Reading a minibinder interface on a PqqD family chaperone

The surface our binder covers is mostly beta sheet, with exposed hydrophobic side chains, an acidic turn at one side and a strand edge bordering a helix at the other. It belongs to a bacterial PqqD family chaperone of lasso peptide biosynthesis.

Target sequence: MTRKLAIYQASNVVAVKDQVSSDLEGESVILHLKSGTYYGLNDVGASIWNLIQEPKKVSELREAILEEYEVEPEQCEREILELLQQLAAKELIEVKNEAVV

Starting minibinder, 93 residues: SNNKNRPPVEYKTAVDLAEFFWRIVRSLENTTDVEKQKKLLFLIARAYLKLKQEAGKIDPKMLEEIRKKLKEVKEKYKDVDPEIMKLIEEVLQ

Two binder helices lie across the target's Val20, Leu24, Val29, Leu31 and Tyr38, while a short binder strand pairs with the target's backbone at Tyr38 and Gly40. All structures and changes in binding here come from computation, not measurement. Each trial mutates the baseline, meaning the best binder so far, and is compared with it.

Q: Binder Arg6 touches target Asn42, Tyr11 pairs with target Tyr38, and Lys36 hydrogen-bonds to the backbone of target Asp23. What follows from Arg6Leu, Tyr11Arg and Lys36Glu?

A: Predicted binding is about the same, and the baseline stays. Leu6 reaches target Val44 and Leu83, Glu36 bonds to target Ser22, and Arg11 trades the backbone pairing for contact with target Thr37 and Tyr39. Gains and losses may cancel.

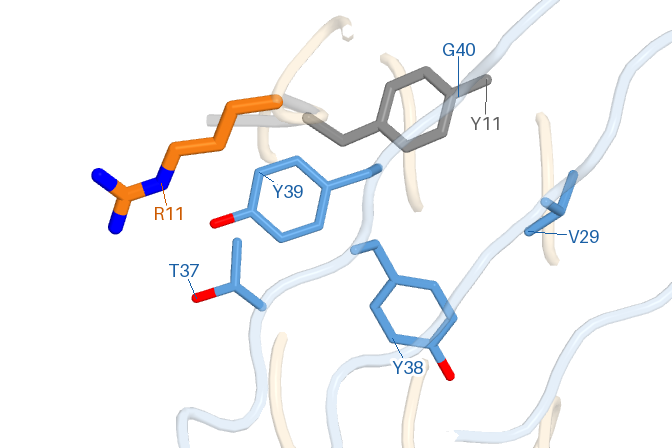
Tyr11Arg, with the old side chain gray, the new one orange, and target residues including Thr37, Tyr38 and Tyr39 blue. These views use one predicted model apiece and draw its polar contacts as dashes; a bond that most other predictions lack is treated as absent in the text.

Q: In the binder's second helix, Leu43 rests on target Val20 and Leu31, and its backbone, like that of Ala47, bonds to target Tyr38. How do Leu43Ala and Ala47Thr fare?

A: This variant is expected to be a weaker binder and is dropped. Thr47 bonds to and lies against target Tyr38, but Ala43 no longer reaches target Leu31. The shorter side chain probably leaves hydrophobic surface poorly covered, though Thr47 may contribute.

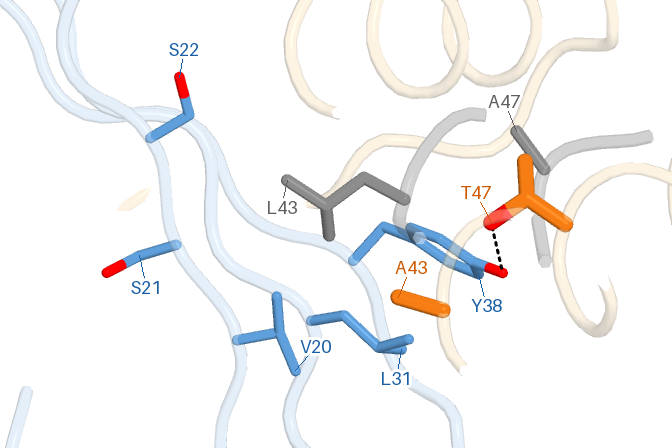
Leu43Ala and Ala47Thr beside target Val20, Leu31 and Tyr38.

Q: Phe20, in the binder's first helix, covers target Leu24, Val29 and Tyr38, while Leu43 covers target Val20 and Leu31. What about Phe20Arg with Leu43Lys?

A: A much weaker binder is expected, so neither is kept. No reliable bound arrangement emerges. A likely reason is the cost of stripping water from two charges to place them against nonpolar side chains.

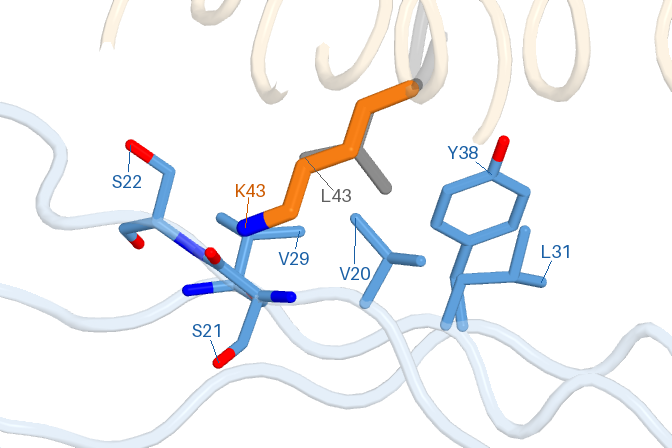
Leu43Lys, overlaid on the baseline pose, near target Val20, Leu31 and Tyr38.

Q: Binder Phe42 sits against target Val20, Leu31 and Leu33. What does adding a hydroxyl through Phe42Tyr do?

A: Expected binding hardly moves, and Phe42 stays. Tyr42 retains target Val20 and Leu33, though not Leu31, suggesting that either aromatic ring can serve.

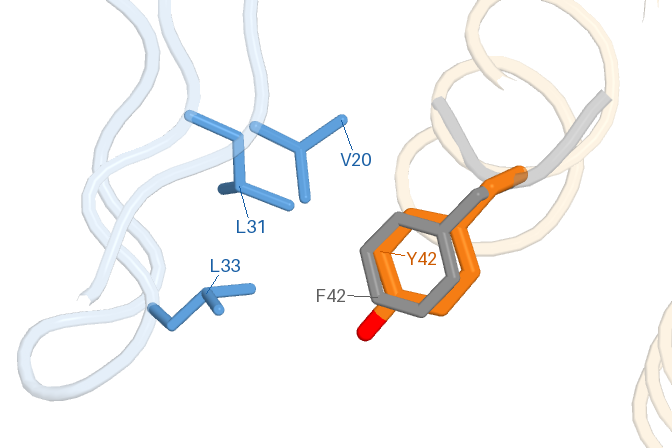
Phe42Tyr with target Val20, Leu31 and Leu33.

Q: Binder Asn5 touches target Glu79, Leu40 touches target Ser22, and Leu43 meets target Val20 and Leu31. Where do Asn5Ile, Leu40Thr and Leu43Ala lead?

A: The result is expected to be a far weaker binder and is set aside. The pose shifts and Ile5 finds hydrophobic partners, including target Ile48 and Ile80, but Thr40 only grazes target Val20 and Ala43 loses target Leu31. New loop contacts apparently cannot offset shrinking both leucines.

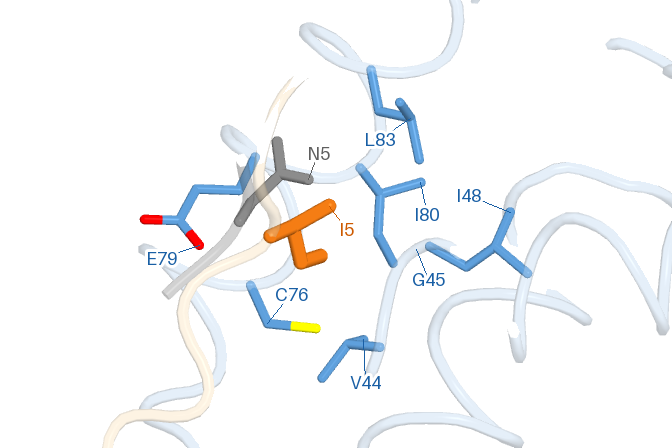
Asn5Ile among target Val44, Ile48, Glu79, Ile80 and Leu83.

Q: Binder Pro8 nestles among target Tyr39, Leu41, Leu83, Gln86 and Lys90, while Asn5 and Lys36 contact target Glu79 and Asp23, respectively. What happens with Asn5Lys, Pro8Ile and Lys36Ala?

A: The prediction is a comparable binder, leaving the baseline in place. Ile8 keeps proline's partners, while Lys5 and Ala36 make no lasting contact. The pocket seems to accept another nonpolar residue, and the lost contacts may matter little.

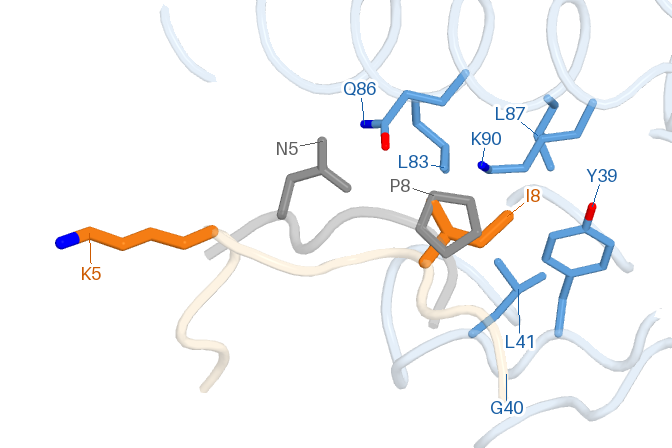
Pro8Ile and Asn5Lys with target Tyr39, Leu41, Leu83 and Lys90.

Q: Binder Lys39 and Phe42 both touch target Val20, and the Ala47 backbone bonds to target Tyr38. How does the combination Lys39Ala, Phe42Tyr and Ala47Phe compare?

A: It is expected to bind more weakly and goes no further. Ala39 scarcely reaches the target. Phe47 meets target Val29 and Tyr38, while binder Phe20 and Leu43 lose their contacts with that tyrosine. Since Phe42Tyr alone is neutral, crowding at 47 or trimming at 39 is the likelier cause.

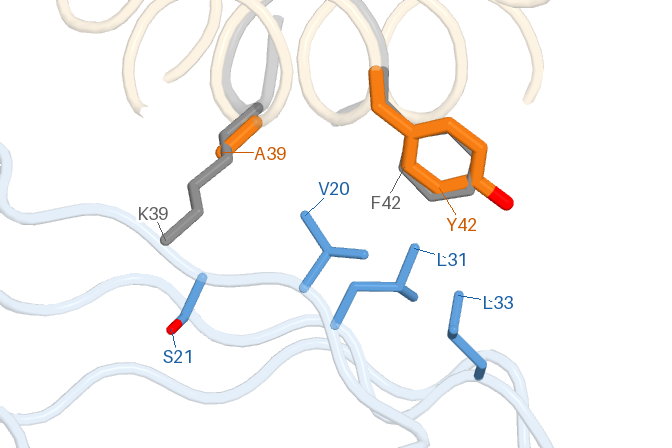
Phe42Tyr and Lys39Ala near target Val20, Ser21, Leu31 and Leu33.

Q: Binder Lys39 and Leu43 share target Val20, with Leu43 also reaching target Leu31. What comes of Lys39His and Leu43Ile?

A: This pair is expected to make a much weaker binder and is discarded. Both retain target Val20. His39 adds a bond to the backbone of target Ser21, and Ile43 exchanges target Leu31 for Ser21 and Tyr38. Binder Arg23 stops leaning on target Leu24, but these modest changes do not explain so large a drop.

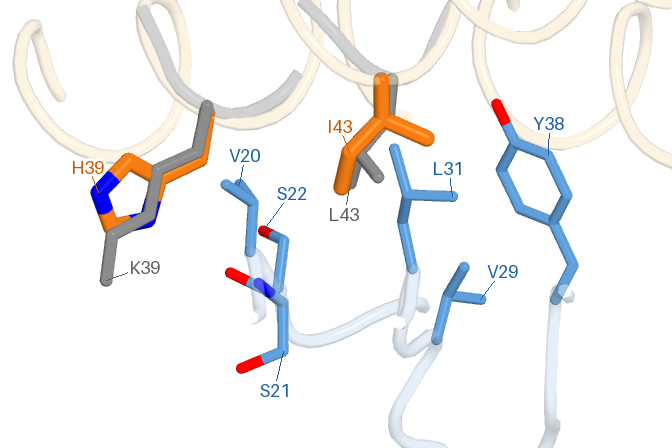
Leu43Ile and Lys39His beside target Val20, Ser21, Leu31 and Tyr38.

Q: Binder Arg26 forms a salt bridge with target Glu25, and Phe42 covers target Val20, Leu31 and Leu33. What do Arg26Asp and Phe42Gln bring?

A: Predicted binding falls sharply, so the baseline stands. In a shifted pose, Asp26 lies near the like charge of target Glu25, and Gln42 keeps only target Val20. Repulsion and lost hydrophobic cover are both plausible causes.

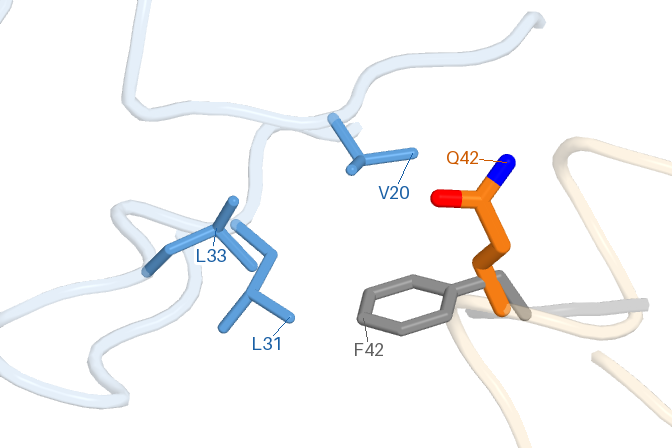
Phe42Gln facing target Val20, Leu31 and Leu33.

Q: Binder Lys39 lies against target Val20. What is the effect of Lys39Asn alone?

A: An equally strong binder, roughly, is expected, and Lys39 remains. Asn39 holds target Val20 and bonds to the backbone of target Ser21, so a positive charge seems unnecessary here.

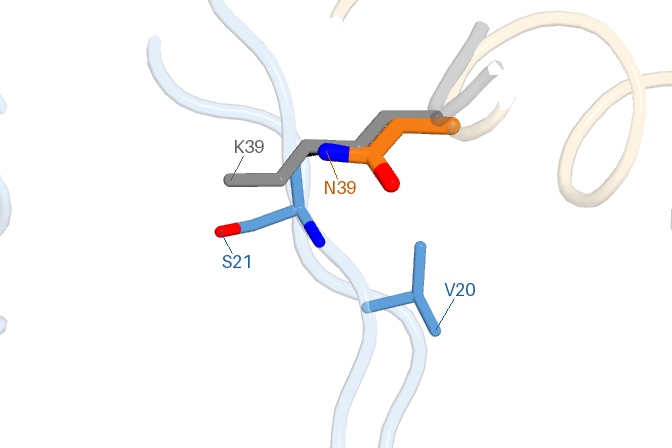
Lys39Asn next to target Val20 and Ser21.

Q: Binder Arg23 touches target Leu24, bonds to its backbone and forms a salt bridge with target Glu27. Binder Asn5 and Arg6 touch target Glu79 and Asn42. How do Asn5Gln, Arg6Pro and Arg23Tyr turn out?

A: They are expected to give a far weaker binder and are left behind. Tyr23 still touches target Leu24 but makes neither polar link. The pose shifts, Gln5 skims target Gln75, and Pro6 meets target Val44 and Val71. Losing arginine's links, rearranging the loop, or both may be responsible.

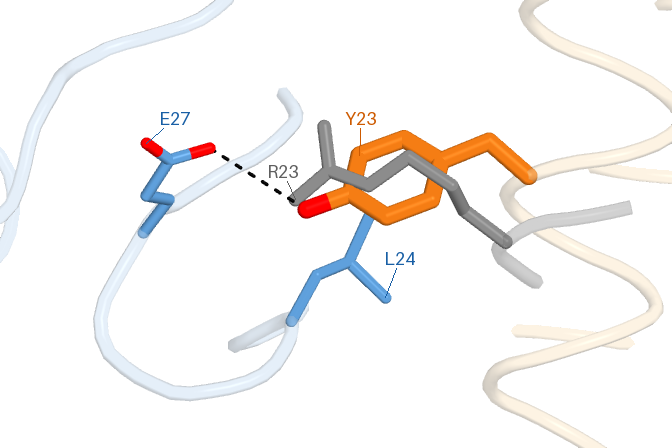
Arg23Tyr with target Leu24 and Glu27.

Q: Binder Pro8 occupies the pocket by target Leu41 and Leu83, Lys36 bonds to target Asp23, and Phe42 covers the patch around target Leu31. What of Pro8Asp, Lys36Thr and Phe42Met?

A: Much weaker binding is predicted, and none is retained. The variant cannot be placed on the target with confidence. A carboxylate in a largely nonpolar pocket is a reasonable suspect, although this trial does not isolate it.

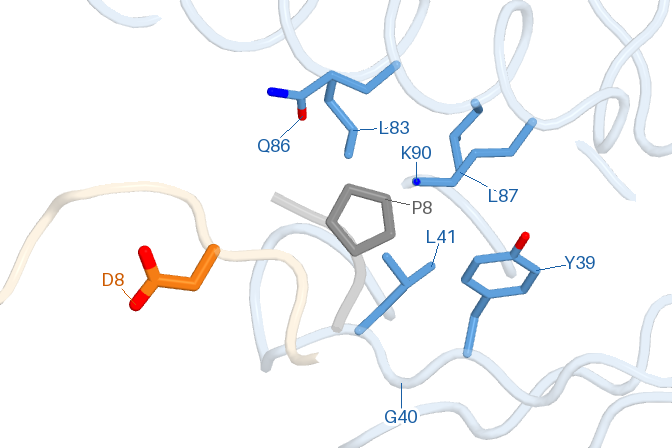
Pro8Asp, overlaid on the baseline pose, among target Tyr39, Leu41 and Leu83.

Q: With binder Asn5 on target Glu79 and Leu43 on target Val20 and Leu31, what results from Asn5Ser and Leu43Ile?

A: Expected strength is essentially unchanged, as is the baseline. Ser5 touches target Val44, and Ile43 meets target Val20, Ser21, Val29 and Tyr38. Isoleucine can evidently be tolerated, so the earlier drop may reflect His39 or that particular pairing.

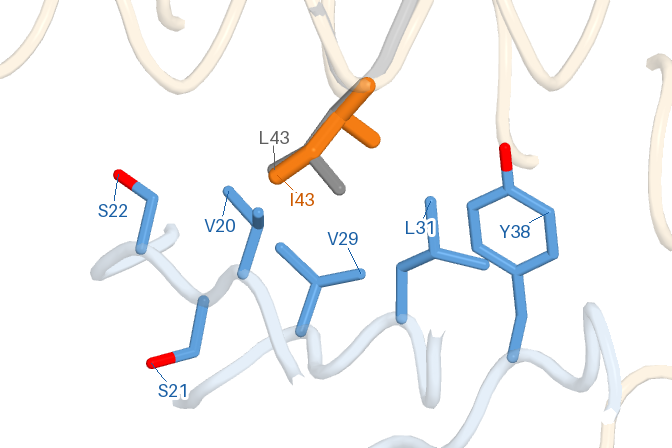
Leu43Ile amid target Val20, Ser21, Val29 and Tyr38.

Q: Binder Ile24 just brushes target Leu24, and Leu43 rests on target Val20 and Leu31. What do Ile24Pro and Leu43Gly do?

A: The variant is expected to be a much weaker binder and is rejected. Its bound position is uncertain. Proline interrupts helical hydrogen bonding, while glycine adds flexibility and offers no side chain, so both helices probably suffer.

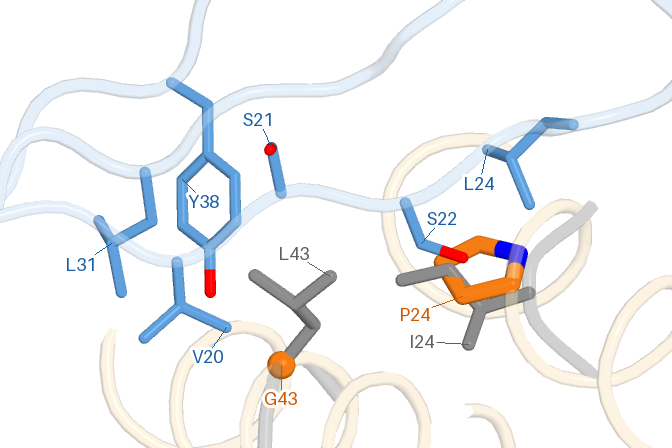
Leu43Gly and Ile24Pro, overlaid on the baseline pose, near target Val20, Leu24 and Leu31.

Q: In the binder's strand, Val9 pairs with the backbone of target Gly40, and Glu10 touches target Thr37 and Tyr39. How do Val9Phe and Glu10Val fare?

A: This is expected to be a stronger binder, and it becomes the baseline. The pose shifts, with both new residues only grazing the target around Asn42. Binder Pro8 loses much of its pocket, while Phe20, Ile24 and Ala47 gain packing against target Tyr39, Leu24 and Tyr38, respectively. The mutated residues' own contacts do not explain the gain, which may come from reseating the helices.

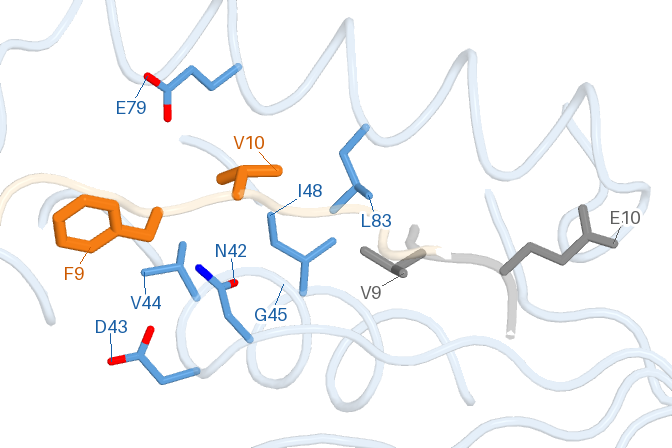
Val9Phe and Glu10Val near target Asn42, Val44 and Glu79, with the old binder overlaid on the new pose.

Q: Binder Phe20 now covers target Val29 and Tyr38 through Gly40, Arg23 contacts target Leu24 and Glu27, and Lys39 touches target Val20. What follows from Phe20Leu, Arg23Val and Lys39Arg?

A: Predicted binding stays level, so these are not adopted. Leu20 keeps target Val29 and Tyr38, Val23 keeps target Leu24 without the salt bridge, and Arg39 adds a bond to the backbone of target Ser21. The bridge may be dispensable while nonpolar contact persists, or the new bond may compensate.

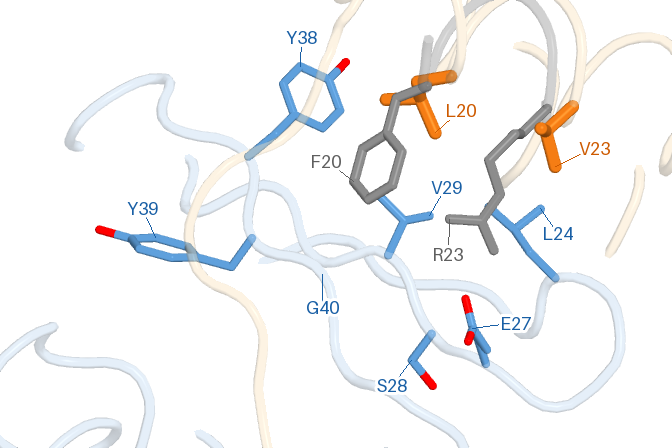
Phe20Leu and Arg23Val beside target Leu24, Glu27, Val29 and Tyr38.

Q: Binder Ile24 now rests on target Leu24. What does Ile24Met change?

A: A stronger binder is expected, and Met24 joins the baseline. It touches both Leu24 and Val29 of the target, and binder Lys50 gains contact with target Tyr38. The longer, unbranched side chain probably spans this hydrophobic patch more fully.

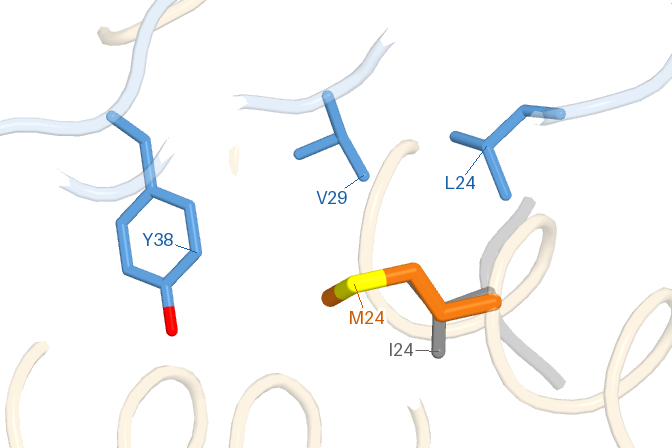
Ile24Met with target Leu24, Val29 and Tyr38.

Q: Binder Val10 skims target Gly40 and Leu41, Tyr11 leans on target Leu41, and Lys12 hardly reaches target Tyr39 and Gly40. What happens with Val10Phe, Tyr11Glu and Lys12Leu?

A: Together they are expected to make a stronger binder, and all are kept. The pose shifts so that binder Pro8, Phe10 and Leu12 pair backbone to backbone with target Asn42, Gly40 and Tyr38. Glu11 meets target Thr37 and Tyr39, and Phe9 settles against target Tyr39 and Leu41. Extended strand pairing with hydrophobic cover likely helps, though no single mutation can take the credit.

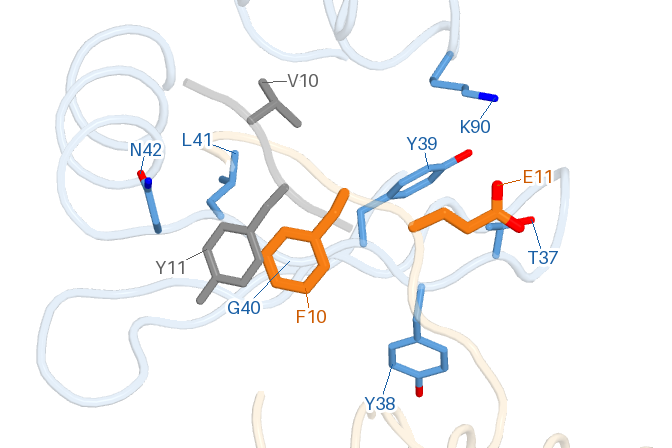
Val10Phe and Tyr11Glu along target Thr37 through Asn42, with the old binder overlaid on the new pose.

That baseline is the best of the series and is expected to be a far stronger binder than the start, from which it differs by Val9Phe, Glu10Phe, Tyr11Glu, Lys12Leu and Ile24Met.

Final sequence: SNNKNRPPFFELTAVDLAEFFWRMVRSLENTTDVEKQKKLLFLIARAYLKLKQEAGKIDPKMLEEIRKKLKEVKEKYKDVDPEIMKLIEEVLQ

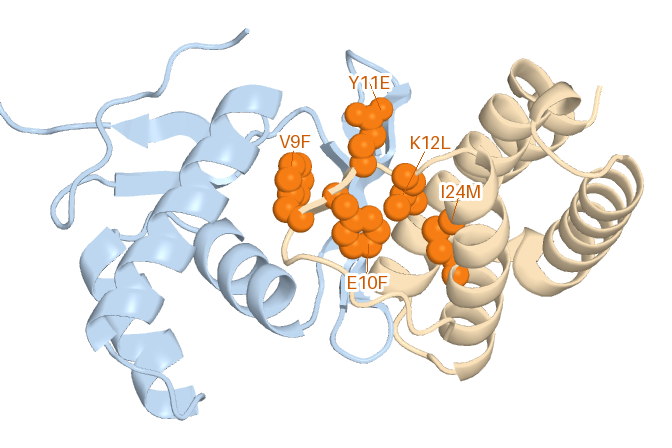
The final complex, with the target pale blue, the binder pale orange and side chains that differ from the start as orange spheres.

What, then, does this target want? The predictions favor a binder strand paired along target Tyr38, Gly40 and Asn42, with hydrophobic side chains at binder positions 10 and 12. They also favor a nonpolar occupant for the pocket lined by target Tyr39, Leu41 and Leu83, a role played first by binder Pro8 and finally by Phe9.

On the binder's helices, they favor hydrophobic residues at 20 and 24, particularly Met24, over target Leu24 and Val29. An aromatic ring at 42 and a large aliphatic residue at 43, most reliably leucine, suit the patch formed by target Val20, Leu31 and Leu33, and a small residue at 47 leaves room for target Tyr38. Binder Arg23 and Arg26 complement target Glu27 and Glu25, although positions 23, 36 and 39 each tolerate some substitutions.

The warnings come from combined mutations and so are less certain. The predictions disfavor charges facing the hydrophobic patches, a shortened side chain at binder position 43, an acid beside target Glu25, and proline or glycine within the contacting helices.